# Designing a minibinder for a Herpetosiphon DUF2867 protein

A tryptophan stands out on the target, a DUF2867 domain-containing protein from Herpetosiphon. It lies toward one end of a largely hydrophobic, helical site, where all three helices of a 75-residue minibinder meet it.

Target sequence: MSITQHPILAPLIAQSNHIDVKTRQIQTTQPEHELRRFIAAMIGYNPRWMQSLYAIRWGFVRLLGMRQQGIPNSNQLRPEQVPMQVGQNLGFFKVTAAAEGQYLVASASESHLTAWLAIVLEPLGGNNYNLHTVTIVCYHAWTGPVYFNVIRPFHHIVVNQMIKAGLAGQPTT

Starting binder sequence: DSEEEFRELGEEYFRRLAAAAKNGDGEEFERAFMEFYRRIVEDADEDDEDFARAVLELMRIDAQLAYDEIQKRRQ

Co-folded model of the target and the binder:
């Protein structure tokens, strides 16, 4: 089954303007823990120089009277601390769907677009899974398509680095 | 201490970017942003450089949008 037909994702994809899927095959005997561990490691990737970028972003958010929250805590999440309930915060995102060992979907909304990040474990049989990192974007304004096409190459680099960070803790059993 | 140093660096460049935007000085705004860009890339570890460049390019687009919004408010 294509990931685009996944029951939790299909409604979002049908209304979306852009979807990106990055897939890695992994092995685990503990899919609930592995899903949480991957999310925690992925979201916890936060180089120190990012503090400069957050300071500038925060300055403009305040200057322009935009939404005032959404700056990530620098707390390192442990797998048990990953939010798996709708409405909970995960960094800049808010959880919109979750099922232990199966998926987490979170959204971030701003005036020009809404983005969903979905992490999905697809069972392949035995201890084998496809780990899908799915980005779904829906534009709110005519400038959305132009904006997104310009950022797309950089978005791929950013997401790939976050996936690399998430995989770094993968057991080799 | 290096997190605080990076936060202070960002605050310094924000003040410069904001002042340029309030003055309608697009050339100074771009100059300030590109100086900041170079400072971050120089300070990024070898493993982070592509990531830093990508995040900075995304931020460059957002900075331009912020500049444009400030010009609209100035009339």
């Amino acid at each position: 089954m294509s990931i685009t037909q996944h029951p939790i994702l299909a409604p979002l994809i049908a209304q979306s303007n852009h979807i990106d899927v990055k897939t890695r095959q992994i092995q685990t005997t503990q899919p609930e823990h592995e899903l949480r561990r991957f999310i925690a490691a992925m979201i916890g990737y936060n180089p120190r120089w990012m503090q400069s970028l957050y300071a500038i972003r925060w300055g403009f958010v305040r200057l322009l009277g935009m939404r005032q929250q959404g700056i990530p805590n620098s707390n390192q999440l442990r797998p048990e601390q990953v939010p798996m309930q709708v409405g909970q915060n995960l960094g800049f995102f808010k959880v919109t769907a979750a099922a232990e060992g199966q998926y987490l979907v979170a959204s971030a909304s701003e005036s020009h677009l809404t983005a969903w990040l979905a992490i999905v474990l697809e069972p392949l049989g035995g201890n084998n899974y496809n780990l899908h990192t799915v980005t779904i974007v829906c534009y709110h304004a005519w400038t959305g398509p132009v904006y997104f096409n310009v950022i797309r190459p950089f978005h791929h680099i950013v997401v790939n680095q976050m996936i690399k960070a998430g995989l770094a803790g993968q057991p080799t059993t | 201490d290096s997190e605080e140093e990076f936060r202070e660096l960002g605050e310094e460049y924000f003040r410069r970017l904001a002042a340029a935007a309030k003055n309608g000085d697009g050339e100074e705004f771009e100059r300030a942003f590109m100086e900041f860009y170079r400072r971050i890339v120089e300070d990024a570890d070898e493993d982070d450089e592509d990531f830093a460049r990508a995040v900075l390019e995304l931020m460059r687009i957002d900075a331009q949008l912020a500049y444009d919004e400030i010009q609209k408010r100035r009339q």

All structures and outcomes here are computed, not measured. Each trial mutates the template, meaning the best binder so far.

## Trial 1

Suppose we introduce E3D, F6I, F51S and L58F. What happens to binding?

Result: Predicted binding decreases sharply, and no reliable complex emerges. In the template, F51 lies against target Y45, P47, W49, V158 and Q161. Small, polar serine probably cannot fill that space, although any of the four mutations may contribute.

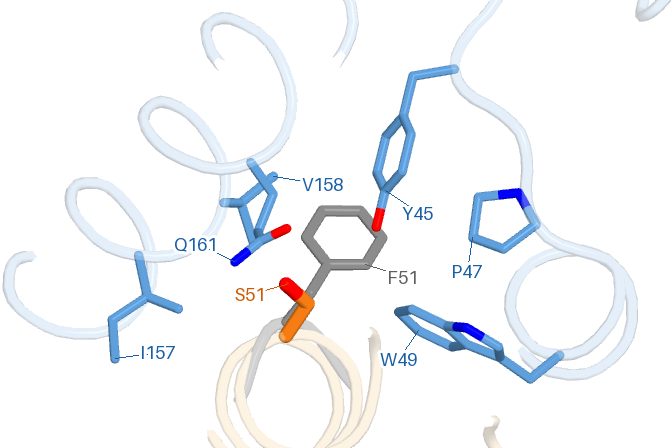
F51S beside target Y45, W49 and V158, with the old side chain gray, the new one orange and target residues blue. These views use one predicted model apiece and draw its polar contacts as dashes; the text goes by what most predictions agree on, which may be fewer bonds.

## Trial 2

How does predicted affinity change with D47N, D48N and A54L?

Result: Predicted affinity falls. Binder N47 gains a backbone hydrogen bond to target Q161, while N48 keeps the bond to target Y45 but loses that to W49. Binder L54 still meets target F154 and I157, but its neighbor E57 loses F154, possibly through crowding.

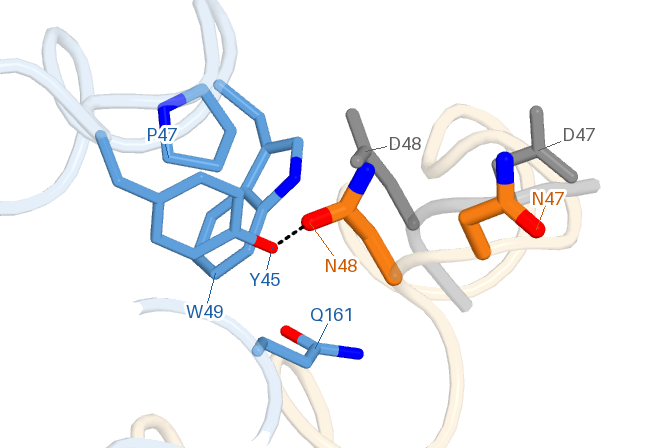
D48N and D47N near target Y45, W49 and Q161.

## Trial 3

Is binding preserved with F36Y, F51L, D62A and R73D?

Result: No, predicted binding is greatly reduced. The binder cannot be placed with confidence, so the new contacts are unknown. The mutations alter side chains along the whole interface, including the F51 ring against target W49 and the R73 hydrogen bond to the backbone of target L64.

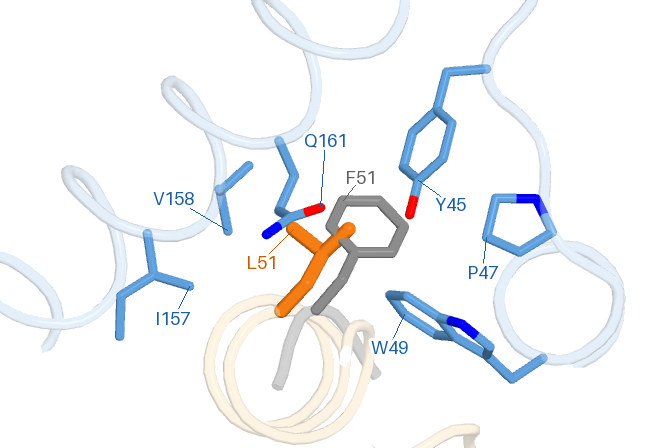
F51L with target Y45, P47, W49 and V158.

## Trial 4

Were the binder to carry G10E, F51L and L58Y, how would it fare?

Result: Likely far worse than the template. Binder E10 forms a salt bridge with target R48, but binder F6 loses its contacts with target W49 and S52. On helix 3, L51 trades target P47 for M50, and Y58 gives up target F154. Disturbed packing may outweigh the new charge pair.

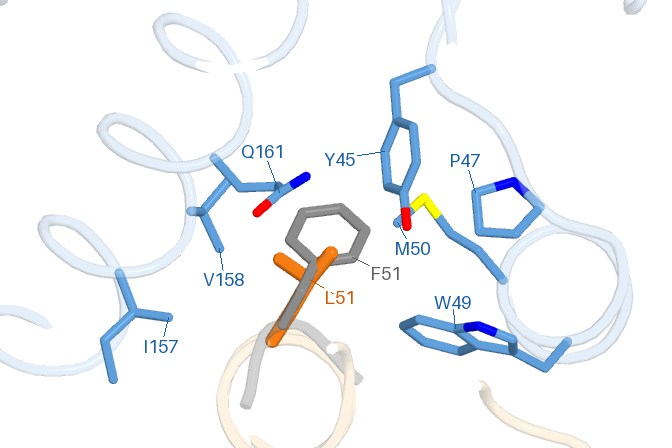
F51L among target Y45, W49, M50 and V158.

## Trial 5

What do E3K, E11K, F14L and D50S do to binding?

Result: They leave predicted binding about unchanged. Binder L14 keeps target I56 and G59 but no longer reaches F60 or L63, while binder K3 adds a hydrogen bond to the backbone of target S74. Binder positions 11 and 50 only graze the target, before and after.

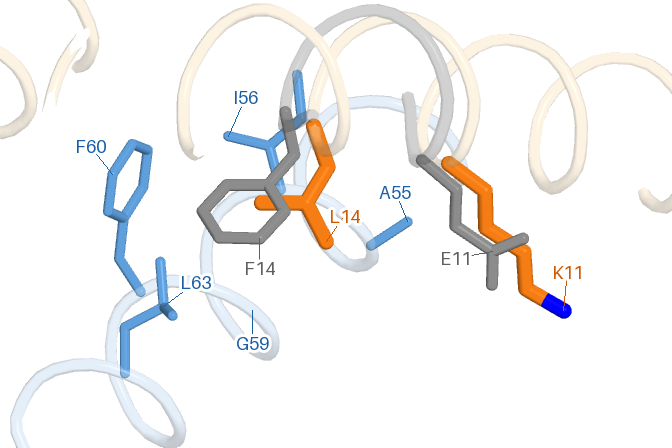
F14L and E11K near target A55, I56 and F60.

## Trial 6

Suppose we introduce L58M. What happens to binding?

Result: Predicted binding increases, and L58M enters the template. Like leucine, this helix 3 methionine rests on target I151 and F154. Elsewhere, binder A44 gains target W49 and binder L65 gains target H112. A flexible, unbranched side chain may let the helix settle more closely.

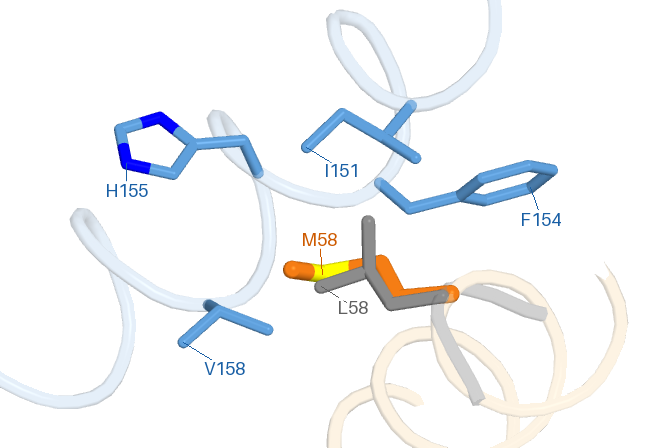
L58M beside target I151, F154, H155 and V158.

## Trial 7

How does predicted affinity change with F14M, A54R and E57S?

Result: Predicted affinity falls. Binder positions 54 and 57 both stop packing against target F154, binder M58 loses target I151, and M14 falls short of target L63. A long, charged arginine plausibly suits the hydrophobic patch less well than compact alanine, though its effect is not isolated.

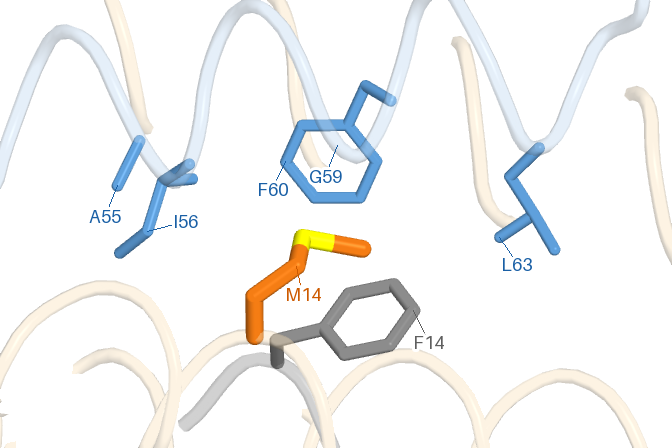
F14M facing target I56, G59, F60 and L63.

## Trial 8

Is binding preserved in the G10M variant?

Result: No, predicted binding drops steeply, leaving no dependable model of the complex. In helix 1, G10 just brushes target S52, A55 and I56. Together with the trial containing G10E, this suggests that the helices approach too closely here to admit a long side chain.

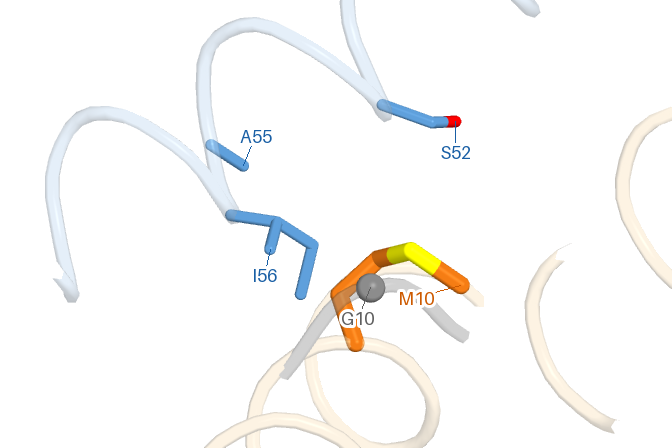
G10M opposite target S52, A55 and I56.

## Trial 9

Were the binder to carry G26R, how would it fare?

Result: Likely on par with the template. Neither glycine nor arginine at this helix 2 position makes lasting contact with the target, which probably explains why the added bulk and charge are tolerated.

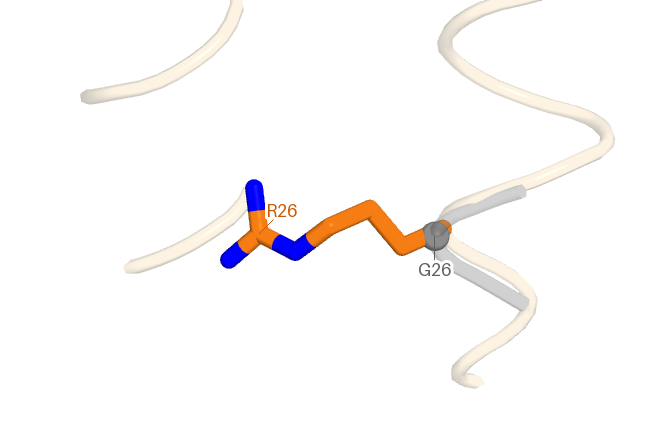
G26R, with no target residue near enough to draw.

## Trial 10

What does I61L do to binding?

Result: It leaves predicted binding essentially unchanged. Leucine keeps this helix 3 position against target Y147 and V150 while losing I151. The two equally sized hydrophobic side chains appear to serve about equally well.

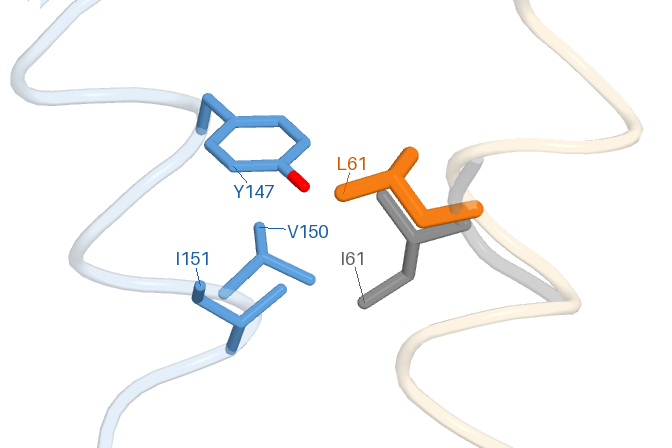
I61L beside target Y147, V150 and I151.

## Trial 11

Suppose we introduce F6M, R7K, A54V and L56V. What happens to binding?

Result: Predicted binding decreases greatly. Binder positions 6, 7 and 56 keep their partners, and V54 exchanges target I157 for V158. Further along helix 3, E57 loses target F154 and D62 loses a hydrogen bond to target Y147. Valine's low helix propensity may matter, but the contacts do not explain so large a drop.

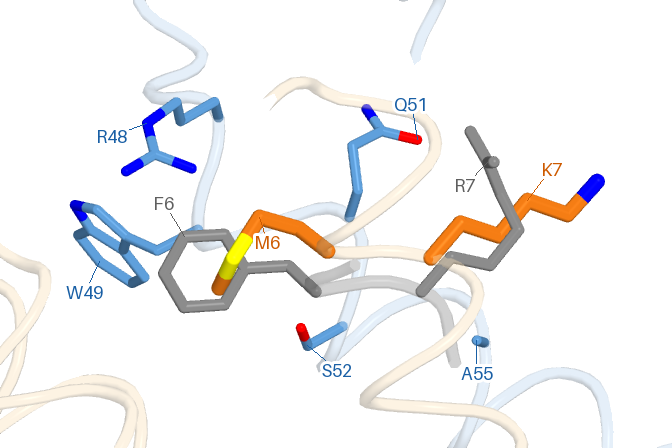
F6M and R7K near target R48, W49, Q51 and S52.

## Trial 12

How does predicted affinity change with K22E, D48S, E69H and I70V?

Result: Predicted affinity holds steady. Binder S48 loses the hydrogen bond to target Y45, and binder E22 and V70 only skim the patch around target L63. A new bond from binder R73 to the backbone of target L63 may partly compensate.

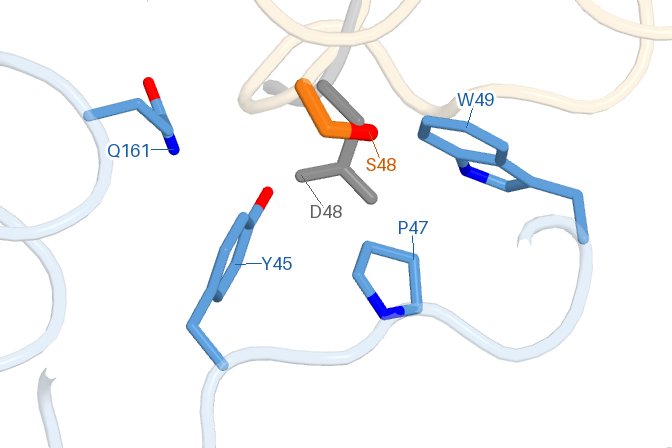
D48S near target Y45, P47 and W49.

## Trial 13

Is binding preserved with F51Y, V55Q and A66F?

Result: Predicted binding is preserved and improved, and all three mutations join the template. Binder Y51 keeps the old ring's partners and adds target M50, while Q55 trades target L53 for V158. Where alanine met only target F60, binder F66 also covers L63 and L64. Binder D62 gains a salt bridge with target R57. Broader packing along helix 3 probably helps, but no single mutation can be credited.

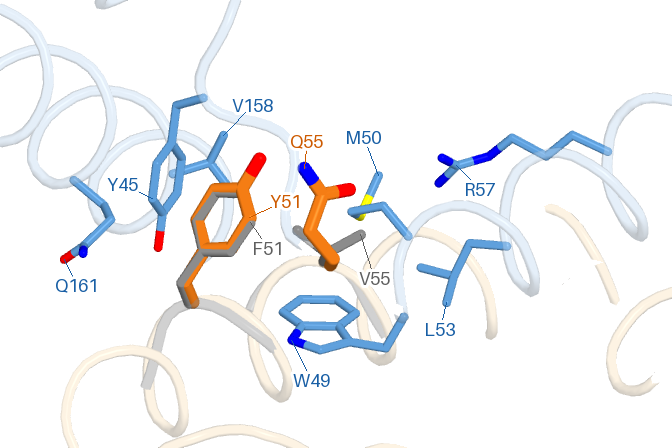
F51Y and V55Q among target Y45, W49, M50, L53 and V158.

## Trial 14

Were the binder to carry F36L, I40L and E69R, how would it fare?

Result: Likely level with the template. On helix 2, L36 largely withdraws from target S52, L53 and I56, while L40 shifts from target W49 to S52 and keeps L53, perhaps covering part of the gap. Binder R69 still leans on target L64.

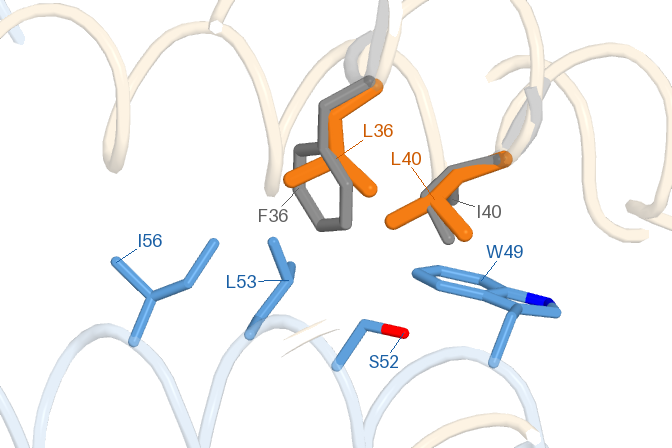
I40L and F36L facing target W49, S52, L53 and I56.

## Trial 15

What do F14G, D48E, M59L and F66H do to binding?

Result: They enhance predicted binding, and all four are carried forward. The longer binder E48 touches target P47 and hydrogen-bonds to W49 instead of Y45. Binder H66 keeps target F60 and L64 and swaps L63 for M66, while binder L59 retains methionine's partners. G14 sheds nearly all the former ring's packing, so that ring is either dispensable or its loss is outweighed.

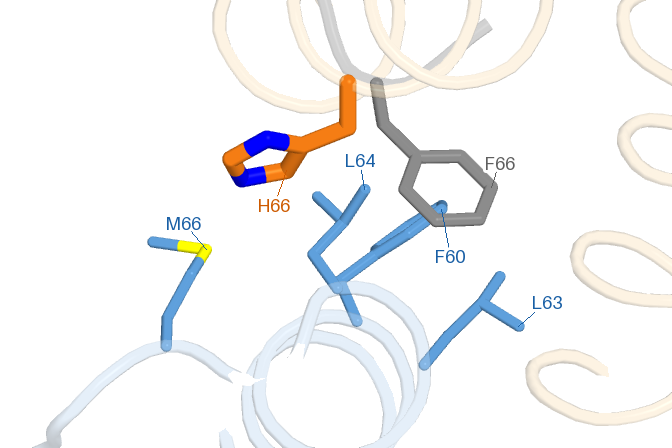
F66H beside target F60, L63, L64 and M66.

## Trial 16

Suppose we introduce E11L, E57D, M58I and E69L. What happens to binding?

Result: Predicted binding stays put. Binder L11 gains target A55 and W58, and L69 settles against target L64. Binder D57 keeps target F154, while I58 holds target I151 and F154 but loses V158. The gains and losses may cancel.

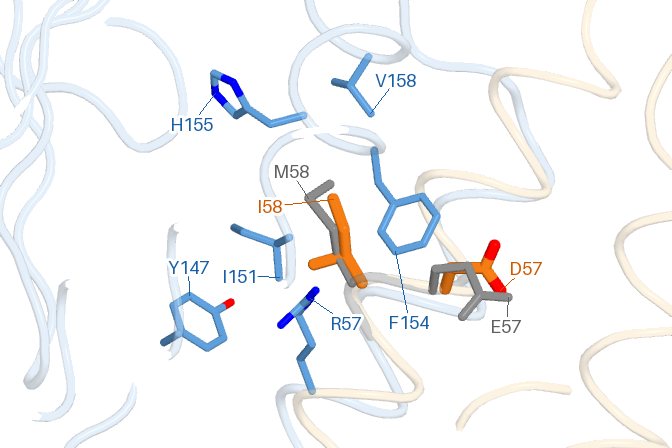
M58I and E57D near target I151, F154 and V158.

## Trial 17

How does predicted affinity change with A52W?

Result: Predicted affinity falls. Both side chains contact target W49, but with tryptophan present, binder A44 loses W49 and binder A63 loses target F60. The bulky ring probably nudges the binder out of a fit that alanine allows.

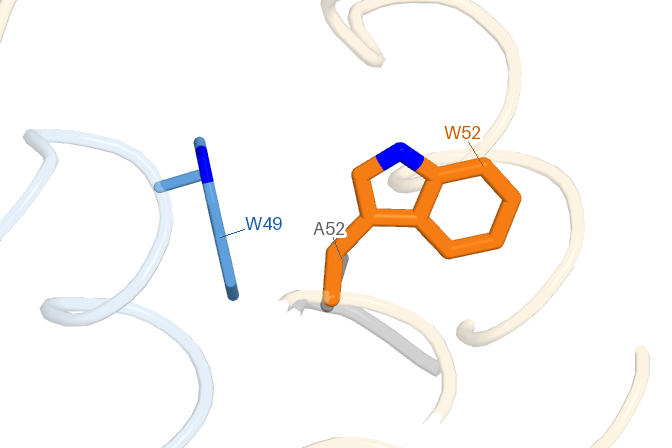
A52W against target W49.

## The final design and what the target wants

The best design comes from trial 15, and its predicted binding is far better than the starting binder's. It carries F14G, D48E, F51Y, V55Q, L58M, M59L and A66H.

Final binder sequence: DSEEEFRELGEEYGRRLAAAAKNGDGEEFERAFMEFYRRIVEDADEDEEDYARAQLEMLRIDAQLHYDEIQKRRQ

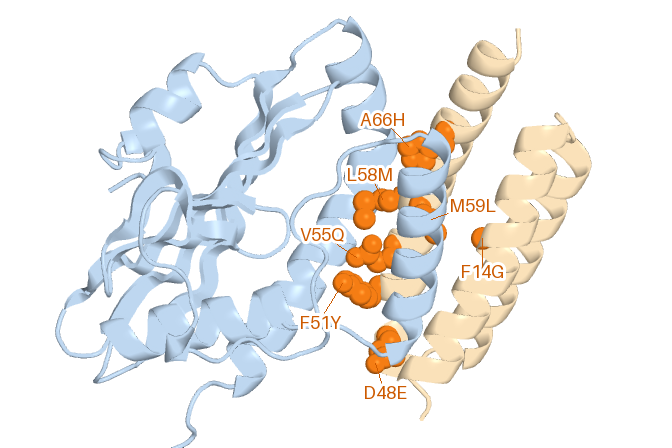
The final complex, with the target pale blue, the binder pale orange and side chains that differ from the start as orange spheres.

The predictions favor an interface carried mainly by binder helix 3. At one end, they favor an aromatic residue at binder position 51, against target Y45, W49 and V158, with E48 as a compatible hydrogen-bonding neighbor. In the middle, flexible M58 against target I151 and F154 is the only mutation to help on its own. It is accompanied by aliphatic residues at binder positions 59 and 61, and by D62 paired with target R57. At the far end, a ring at binder position 66 covers target F60 and L64 in two improved designs.

The predictions also favor keeping binder G10, A52 and A54 small. Bulk at 10 or 52 is unfavorable by itself. Larger residues at 54, nonaromatic residues at 51 and aromatic residues at 58 also look worth avoiding, although they appear only alongside other mutations.